The starting design is a 118-residue nanobody set against a largely helical surface of its target, a NifU family protein from Actinomycetota. All structures and outcomes here come from computer prediction, and none is measured in the laboratory.

Target sequence: MLDEATIVLALDEVRSLVQADGGDMELVGLDADSVRLRLVLEGASCEECVMPRDFLEQIALDVLKRNVPGVAAVSIDDPREHPGYVPSEH

Starting nanobody: QVQLQESGGGLVQPGGSLRLSCAASGFTSDNALMSWVRQAPGEGREWVSSILDSDGSTYYADSVKGRFTIARDNVKNTLYLLMDSLKSDDTAVYYCARLDLDLSERSWGQGTQVTVSS

Structure prediction before any mutation:
Amino acid sequence: MLDEATIVLALDEVRSLVQADGGDMELVGLDADSVRLRLVLEGASCEECVMPRDFLEQIALDVLKRNVPGVAAVSIDDPREHPGYVPSEH
Amino acid sequence: QVQLQESGGGLVQPGGSLRLSCAASGFTSDNALMSWVRQAPGEGREWVSSILDSDGSTYYADSVKGRFTIARDNVKNTLYLLMDSLKSDDTAVYYCARLDLDLSERSWGQGTQVTVSS
Repeated sequence: MLDEATIVLALDEVRSLVQADGGDMELVGLDADSVRLRLVLEGASCEECVMPRDFLEQIALDVLKRNVPGVAAVSIDDPREHPGYVPSEH
Repeated sequence: QVQLQESGGGLVQPGGSLRLSCAASGFTSDNALMSWVRQAPGEGREWVSSILDSDGSTYYADSVKGRFTIARDNVKNTLYLLMDSLKSDDTAVYYCARLDLDLSERSWGQGTQVTVSS
């Protein structure tokens, strides 16, 4: 069973993966051994500068497992992959 | 001030190999994620491979798995991308990028051209 308070603390390092580009990461929910996140791009100056979902998921899983060994999967809701997504011009 | 300088690009035939290098300097922390990112003409950026400084974990795009190897030499502060079995689809400018995880700062190199053509 995953503990939400522990996961929230471990997410600080995951958030650092995207904060350099003005993005952020939010906890959406926890399942038995899975962490569900949302990529926040509202503040990003260059949405293409933020790593793609597949890289973010792989790295986030490794970062979380280091602090919370019970995490087996990470899924990220990435608005860039939603139907009808249009990149912002900068 | 972080500086990244890529080298090792060039013209190569399909099936050939190249080794890219990225010399890094001016950073104050060893807690970084280093990446190779490529961009073909008229295309968006494509993350190719990353390596995490803290434990050496490596990550690859599906399109390059088994063909490319990322490596780091901490003595020389140099990041490498060993590219084997090159295809025409690998033609791009390859950029080195460094994300400082403590400062949340990203730096980019100037890029090196890789052209795979018969």

Residues are numbered sequentially along each chain, not by an antibody scheme. The binder's framework residues W47 and A61, with S50 and Y59 of CDR2, gather around target F55. W47 also covers the target loop from V50 to P52, and L33 of CDR1 rests on target M51 and I59. CDR3 meets another helix, at target S16, L17, A20 and D21. Each variant is compared with the working design, the best up to that point.

## Variant 1: position 106

Q: Binder R106, in CDR3, forms a salt bridge with target D21. What does R to Y at position 106 do?

A: The variant ranks worse, so the starting design stays. Tyrosine lies against target A20 and the bridge is gone. Binder S54 and S104 gain hydrogen bonds to target R66 and Q19, but S50 and A61 leave target F55. In this setting, the gains apparently fail to cover the losses.

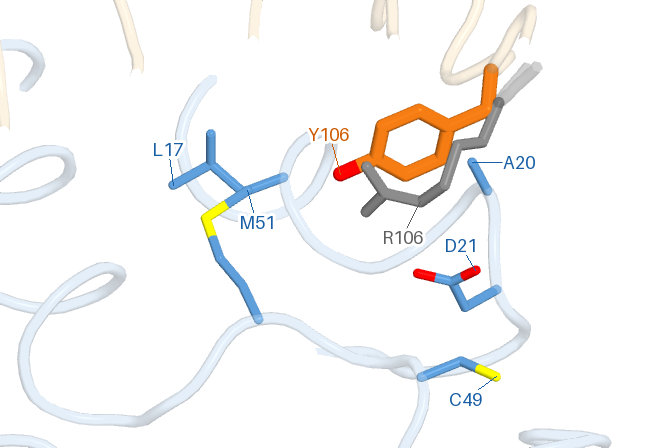
R to Y at binder position 106, with the old side chain gray, the new one orange, and target L17, A20, D21, C49 and M51 blue. Throughout, dashed lines are the polar contacts of just the one model drawn; some don't hold up in repeat predictions, and the text doesn't count them.

## Variant 2: position 104

Q: S104 of CDR3 sits against target A20. How does S to Y at position 104 fare?

A: The mutation is predicted to be neutral and is not kept. The ring reaches target S16 as well as A20, which suggests there is room for bulk here but little reward for it.

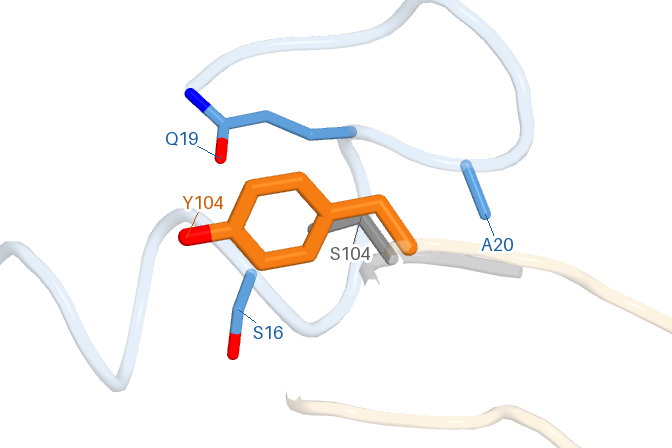
S to Y at binder position 104, beside target S16, Q19 and A20.

## Variant 3: position 106

Q: What follows from R to K at position 106, which offers target D21 a different positive partner?

A: It ranks better, and K106 enters the working design. Lysine keeps the salt bridge and adds a hydrogen bond to the backbone of target C49. Its compact charged tip may fit well between the two, linking separate stretches of the target.

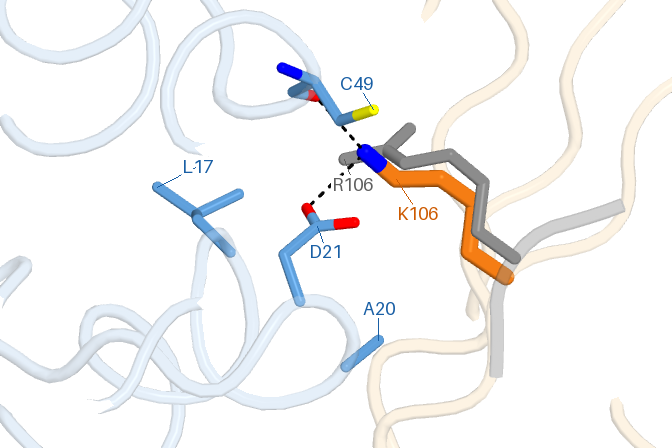
R to K at binder position 106, with target L17, A20, D21 and C49.

## Variant 4: position 50

Q: Binder S50 touches target F55. What comes of S to Y at position 50?

A: The ranking hardly moves, and serine stays. Tyrosine contacts target F55 and I59 and hydrogen-bonds to D62 and the I59 backbone, while binder L52 meets D62. However, binder Y59 gives up target I59 and D62 for D54. The new ring seems mostly to take over its neighbour's contacts.

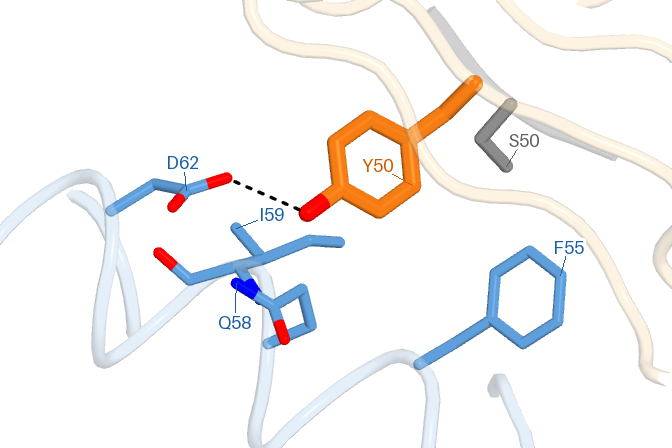
S to Y at binder position 50, near target F55, Q58, I59 and D62.

## Variant 5: position 57

Q: S57 of CDR2 only grazes target D62. Does S to N at position 57 matter?

A: The mutation is predicted to be beneficial, and N57 joins K106 in the working design. Asparagine forms a hydrogen bond to D62, probably because its amide reaches a carboxylate that the shorter serine cannot comfortably engage.

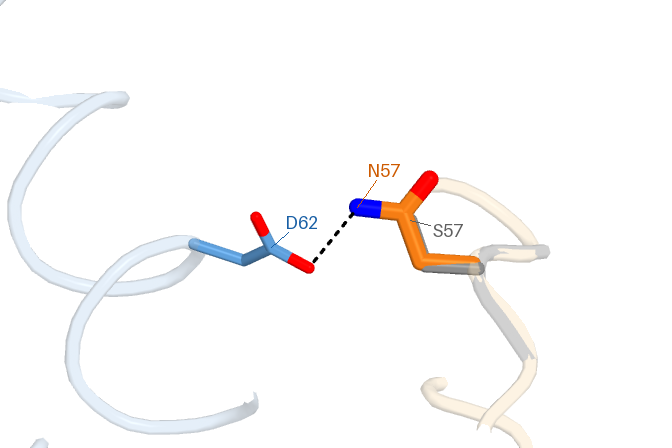
S to N at binder position 57, with target D62.

## Variant 6: position 52

Q: L52 of CDR2 makes faint contact with target V63. What happens with L to D at position 52?

A: This variant ranks far worse and is dropped. The prediction finds no reliable placement for the binder, so there are no new contacts to read. A plausible cause is the cost of putting a negative charge beside the target's nonpolar V63 and acidic D62.

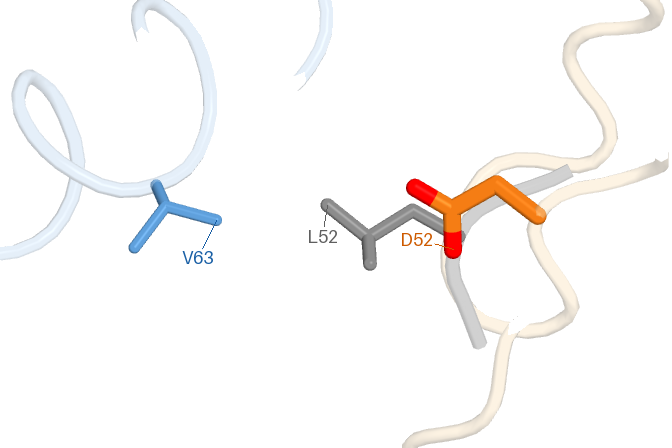
L to D at binder position 52, with target V63.

## Variant 7: position 54

Q: In the working design, S54 of CDR2 hydrogen-bonds to target R66. How does S to I at position 54 compare?

A: It ranks better, so I54 is carried forward with N57 and K106. Isoleucine itself only brushes R66. Elsewhere, binder N31 gains a hydrogen bond to that arginine, L52 settles on target V63, and S104 bonds to target Q19. The benefit may come from this wider adjustment more than from the isoleucine's own contact.

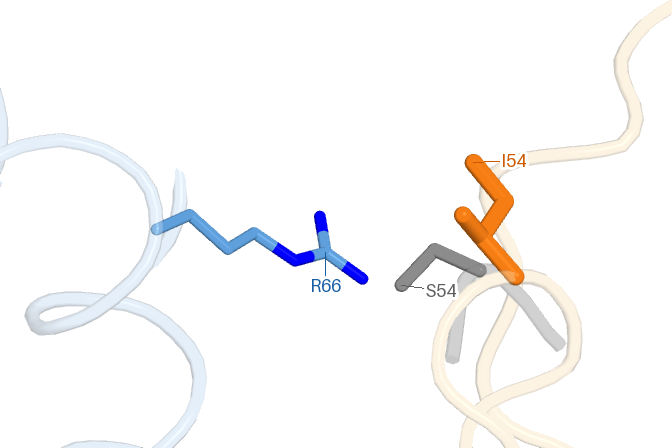
S to I at binder position 54, beside target R66.

## Variant 8: position 99

Q: L99 of CDR3 leans on target L17. What is the effect of L to E at position 99?

A: The two designs rank about level, and leucine is retained. Glutamate still lies against L17. Its methylene groups may supply enough nonpolar surface while the charged end stays within reach of water.

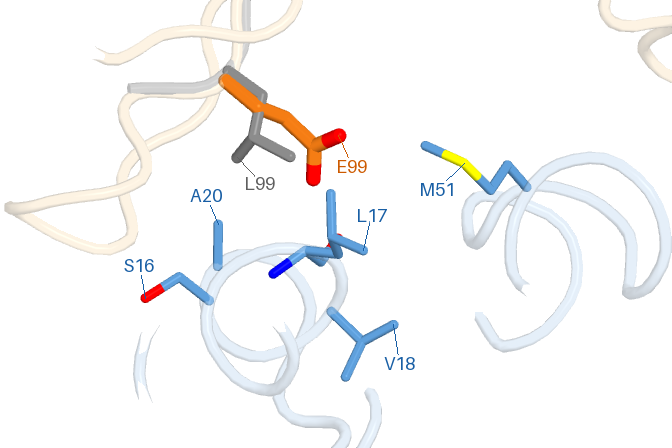
L to E at binder position 99, among target S16, L17, V18, A20 and M51.

## Variant 9: position 31

Q: N31 of CDR1 hydrogen-bonds to target E13 and R66. Where does N to P at position 31 lead?

A: It is predicted to be deleterious, and asparagine stays. Proline, which cannot donate hydrogen bonds, makes no consistent target contact. Although binder I54 now rests on R66, D55 loses its salt bridge to that arginine and approaches the like-charged target D62. Binder L101 also leaves target S16 and L17. Both the missing amide and a constrained backbone could contribute.

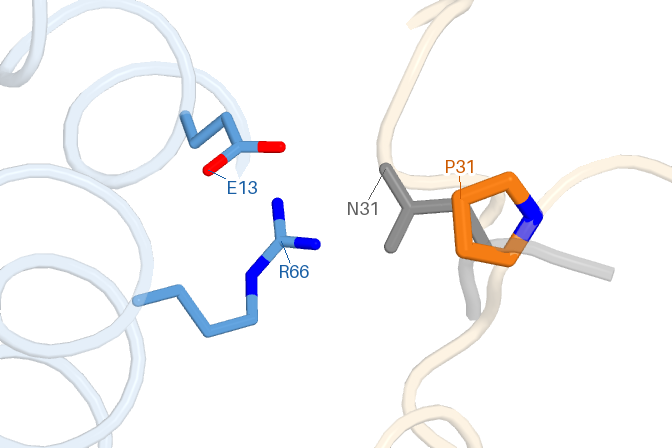
N to P at binder position 31, with target E13 and R66.

## Variant 10: position 50

Q: With binder S50 resting against target F55, what does S to P at position 50 bring?

A: The prediction is neutral, leaving the working design unchanged. Proline touches target F55 and I59, and binder L52 also reaches I59, while W47 loses target C49. These small shifts in packing may simply offset one another.

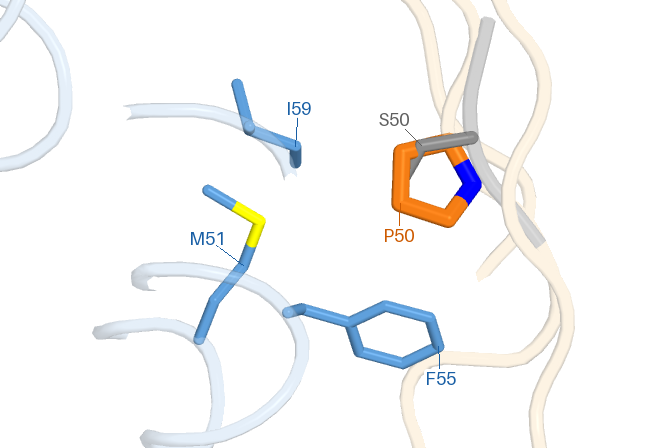
S to P at binder position 50, near target M51, F55 and I59.

## Variant 11: position 104

Q: Binder S104 now lies against target S16 and hydrogen-bonds to both it and Q19. What about S to A at position 104?

A: The variant ranks about the same and is not adopted. Alanine keeps the S16 contact without either hydrogen bond. Those bonds probably add little, as is common where water can serve as an equally good partner.

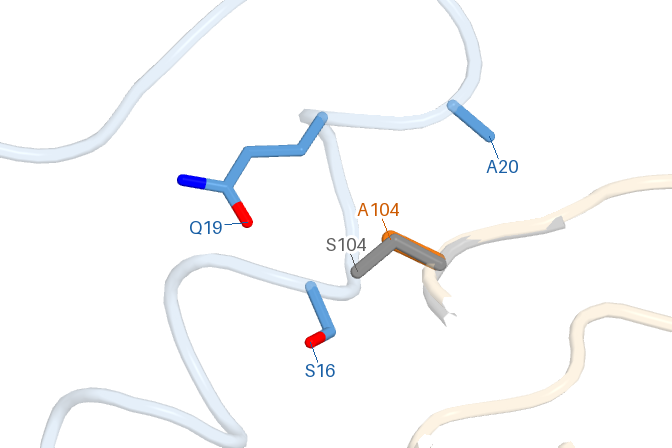
S to A at binder position 104, with target S16, Q19 and A20.

## Variant 12: position 106

Q: Binder K106 pairs with target D21 and bonds to the C49 backbone. How does the design respond to K to M at position 106?

A: The mutation is predicted to be strongly deleterious, so lysine remains. No dependable model of the complex emerges. Methionine is similar in length but can replace neither polar interaction, and it may offer nothing in exchange, though there are no contacts to confirm this.

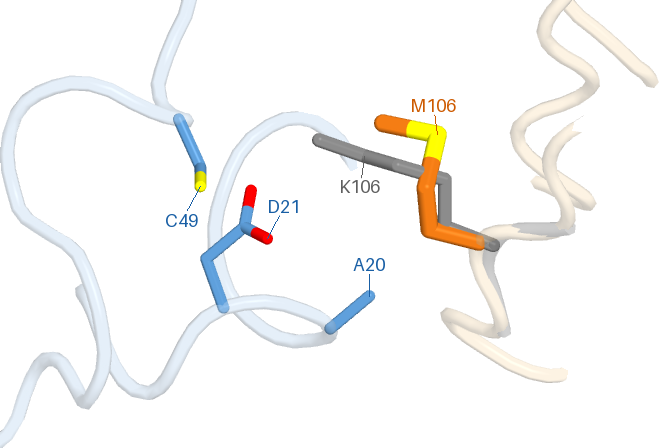
K to M at binder position 106, with the variant laid onto the earlier design's pose beside target A20, D21 and C49.

## Variant 13: position 106

Q: Starting from the same lysine contacts with target D21 and C49, what does K to Y at position 106 do?

A: It ranks about level with the working design, which keeps lysine. Tyrosine rests on target A20, binder R45 gains contact with target C49, and binder S104 loses its bond to target Q19. A positive charge is evidently not indispensable. The new packing may compensate here, whereas tyrosine ranks below arginine in the starting design, so its effect seems to depend on the rest of the binder.

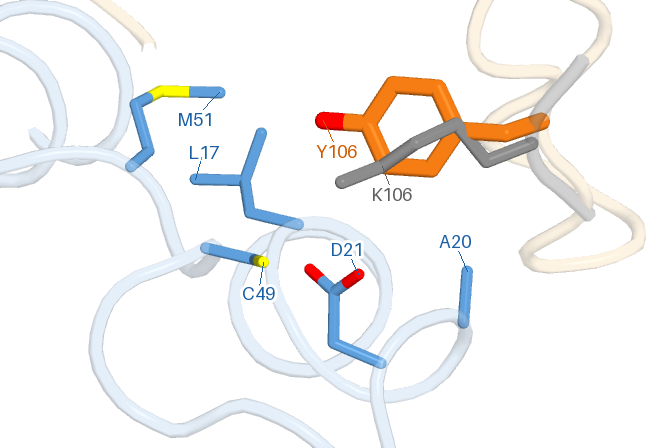
K to Y at binder position 106, with target L17, A20, D21, C49 and M51.

## Variant 14: position 105

Q: E105 of CDR3 just skims target A20. Does reversing its charge, with E to R at position 105, make a difference?

A: The swap is predicted to be neutral and is set aside. Arginine makes the same marginal contact, suggesting that this side chain is too peripheral for its charge to count.

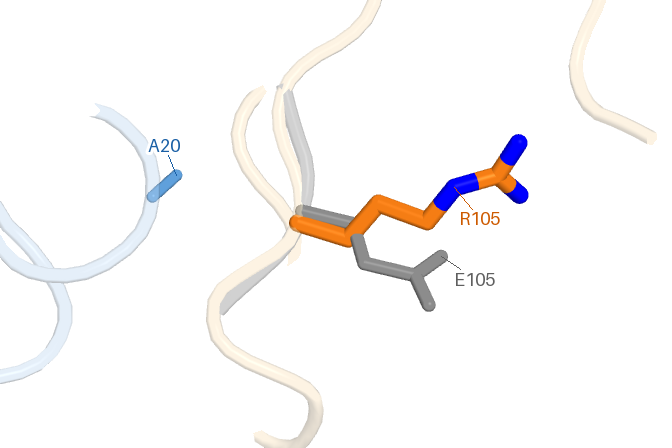
E to R at binder position 105, beside target A20.

## Variant 15: position 52

Q: Binder L52 now sits on target V63. How does L to E at position 52 turn out?

A: It ranks far worse, and leucine is kept. Glutamate lies against target I59 and D62, bringing like charges together, and binder D55 also ends up near D62. Binder L33, W47 and S50 lose target M51, V50 and F55 respectively, although W47 gains a backbone hydrogen bond with target E48 and I54 meets target R66. Charge repulsion probably unsettles the interface, which would also fit the aspartate result.

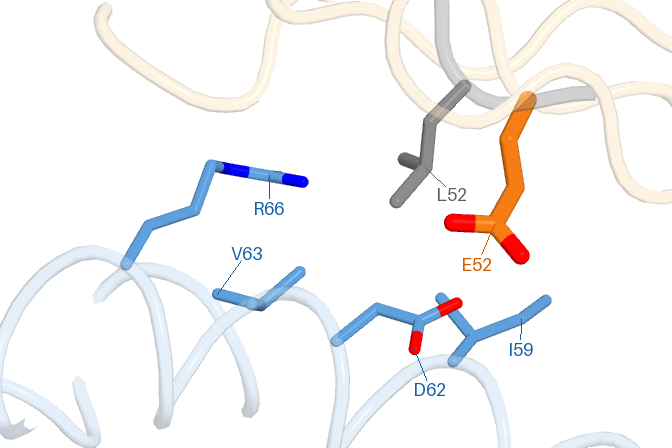
L to E at binder position 52, among target I59, D62, V63 and R66.

## Variant 16: position 59

Q: Binder Y59 spans target F55, Q58, I59 and D62, with a hydrogen bond to D62. What results from Y to K at position 59?

A: A strongly deleterious effect is predicted, so tyrosine stays. Lysine forms a salt bridge with target D54 but retains only F55 of the old partners. Binder W47 loses target V50 and F55, and L52 shifts from target V63 to I59. Even with binder N57 and K106 gaining contacts at target F55 and A20, a flexible charged chain seems a poor substitute for the broad ring.

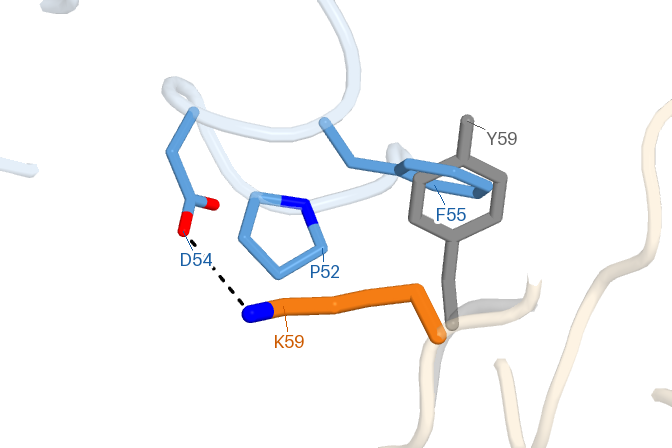
Y to K at binder position 59, with the old binder laid onto the new pose near target P52, D54 and F55.

## Variant 17: position 104

Q: Binder S104 hydrogen-bonds to target S16 and Q19. What changes with S to T at position 104?

A: The ranking is essentially unchanged, and serine remains. Threonine keeps the S16 bond and touches target S16, Q19 and A20. Together with alanine and tyrosine, it points to a tolerant position.

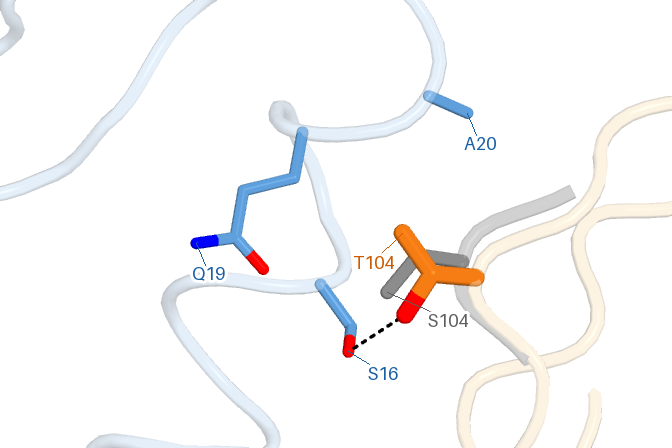
S to T at binder position 104, with target S16, Q19 and A20.

## The resulting design

The best design overall carries S to I at position 54, S to N at position 57 and R to K at position 106. It ranks far better than the start, and its interface is predicted with confidence.

Final nanobody: QVQLQESGGGLVQPGGSLRLSCAASGFTSDNALMSWVRQAPGEGREWVSSILDIDGNTYYADSVKGRFTIARDNVKNTLYLLMDSLKSDDTAVYYCARLDLDLSEKSWGQGTQVTVSS

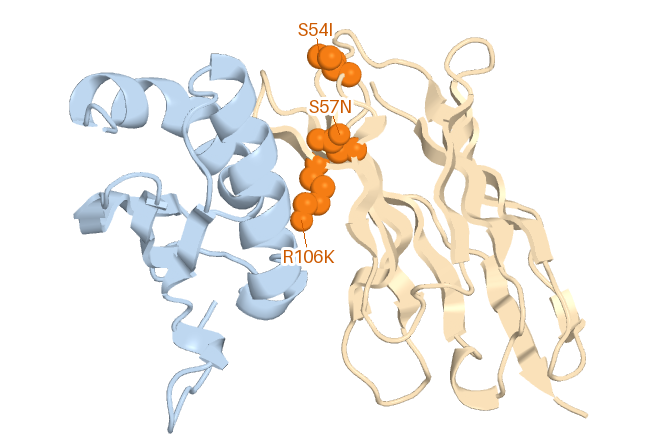
The whole final complex, with the target pale blue, the binder pale orange and the side chains that differ from the start as orange spheres.

## What this target wants

The predictions favor a nonpolar core with polar partners around it. Binder Y59 supplies an aromatic face for the target helix from F55 to D62, and L52 gives target V63 an uncharged, hydrophobic neighbour. Binder L33 and W47 complete this patch, though neither is varied here.

Around the core, the predictions favor asparagine at binder position 31 for target E13 and R66, and at 57 for target D62. Lysine at 106 suits target D21 and the C49 backbone, with tyrosine comparable in the final background. Isoleucine is preferred to serine at 54, perhaps indirectly. Binder positions 50, 99, 104 and 105 accept the substitutions tried without gain, so extra contacts alone do not promise a better design.

The changes to avoid, by these predictions, are an acidic residue at binder position 52, lysine at 59, methionine at 106 and, less severely, proline at 31.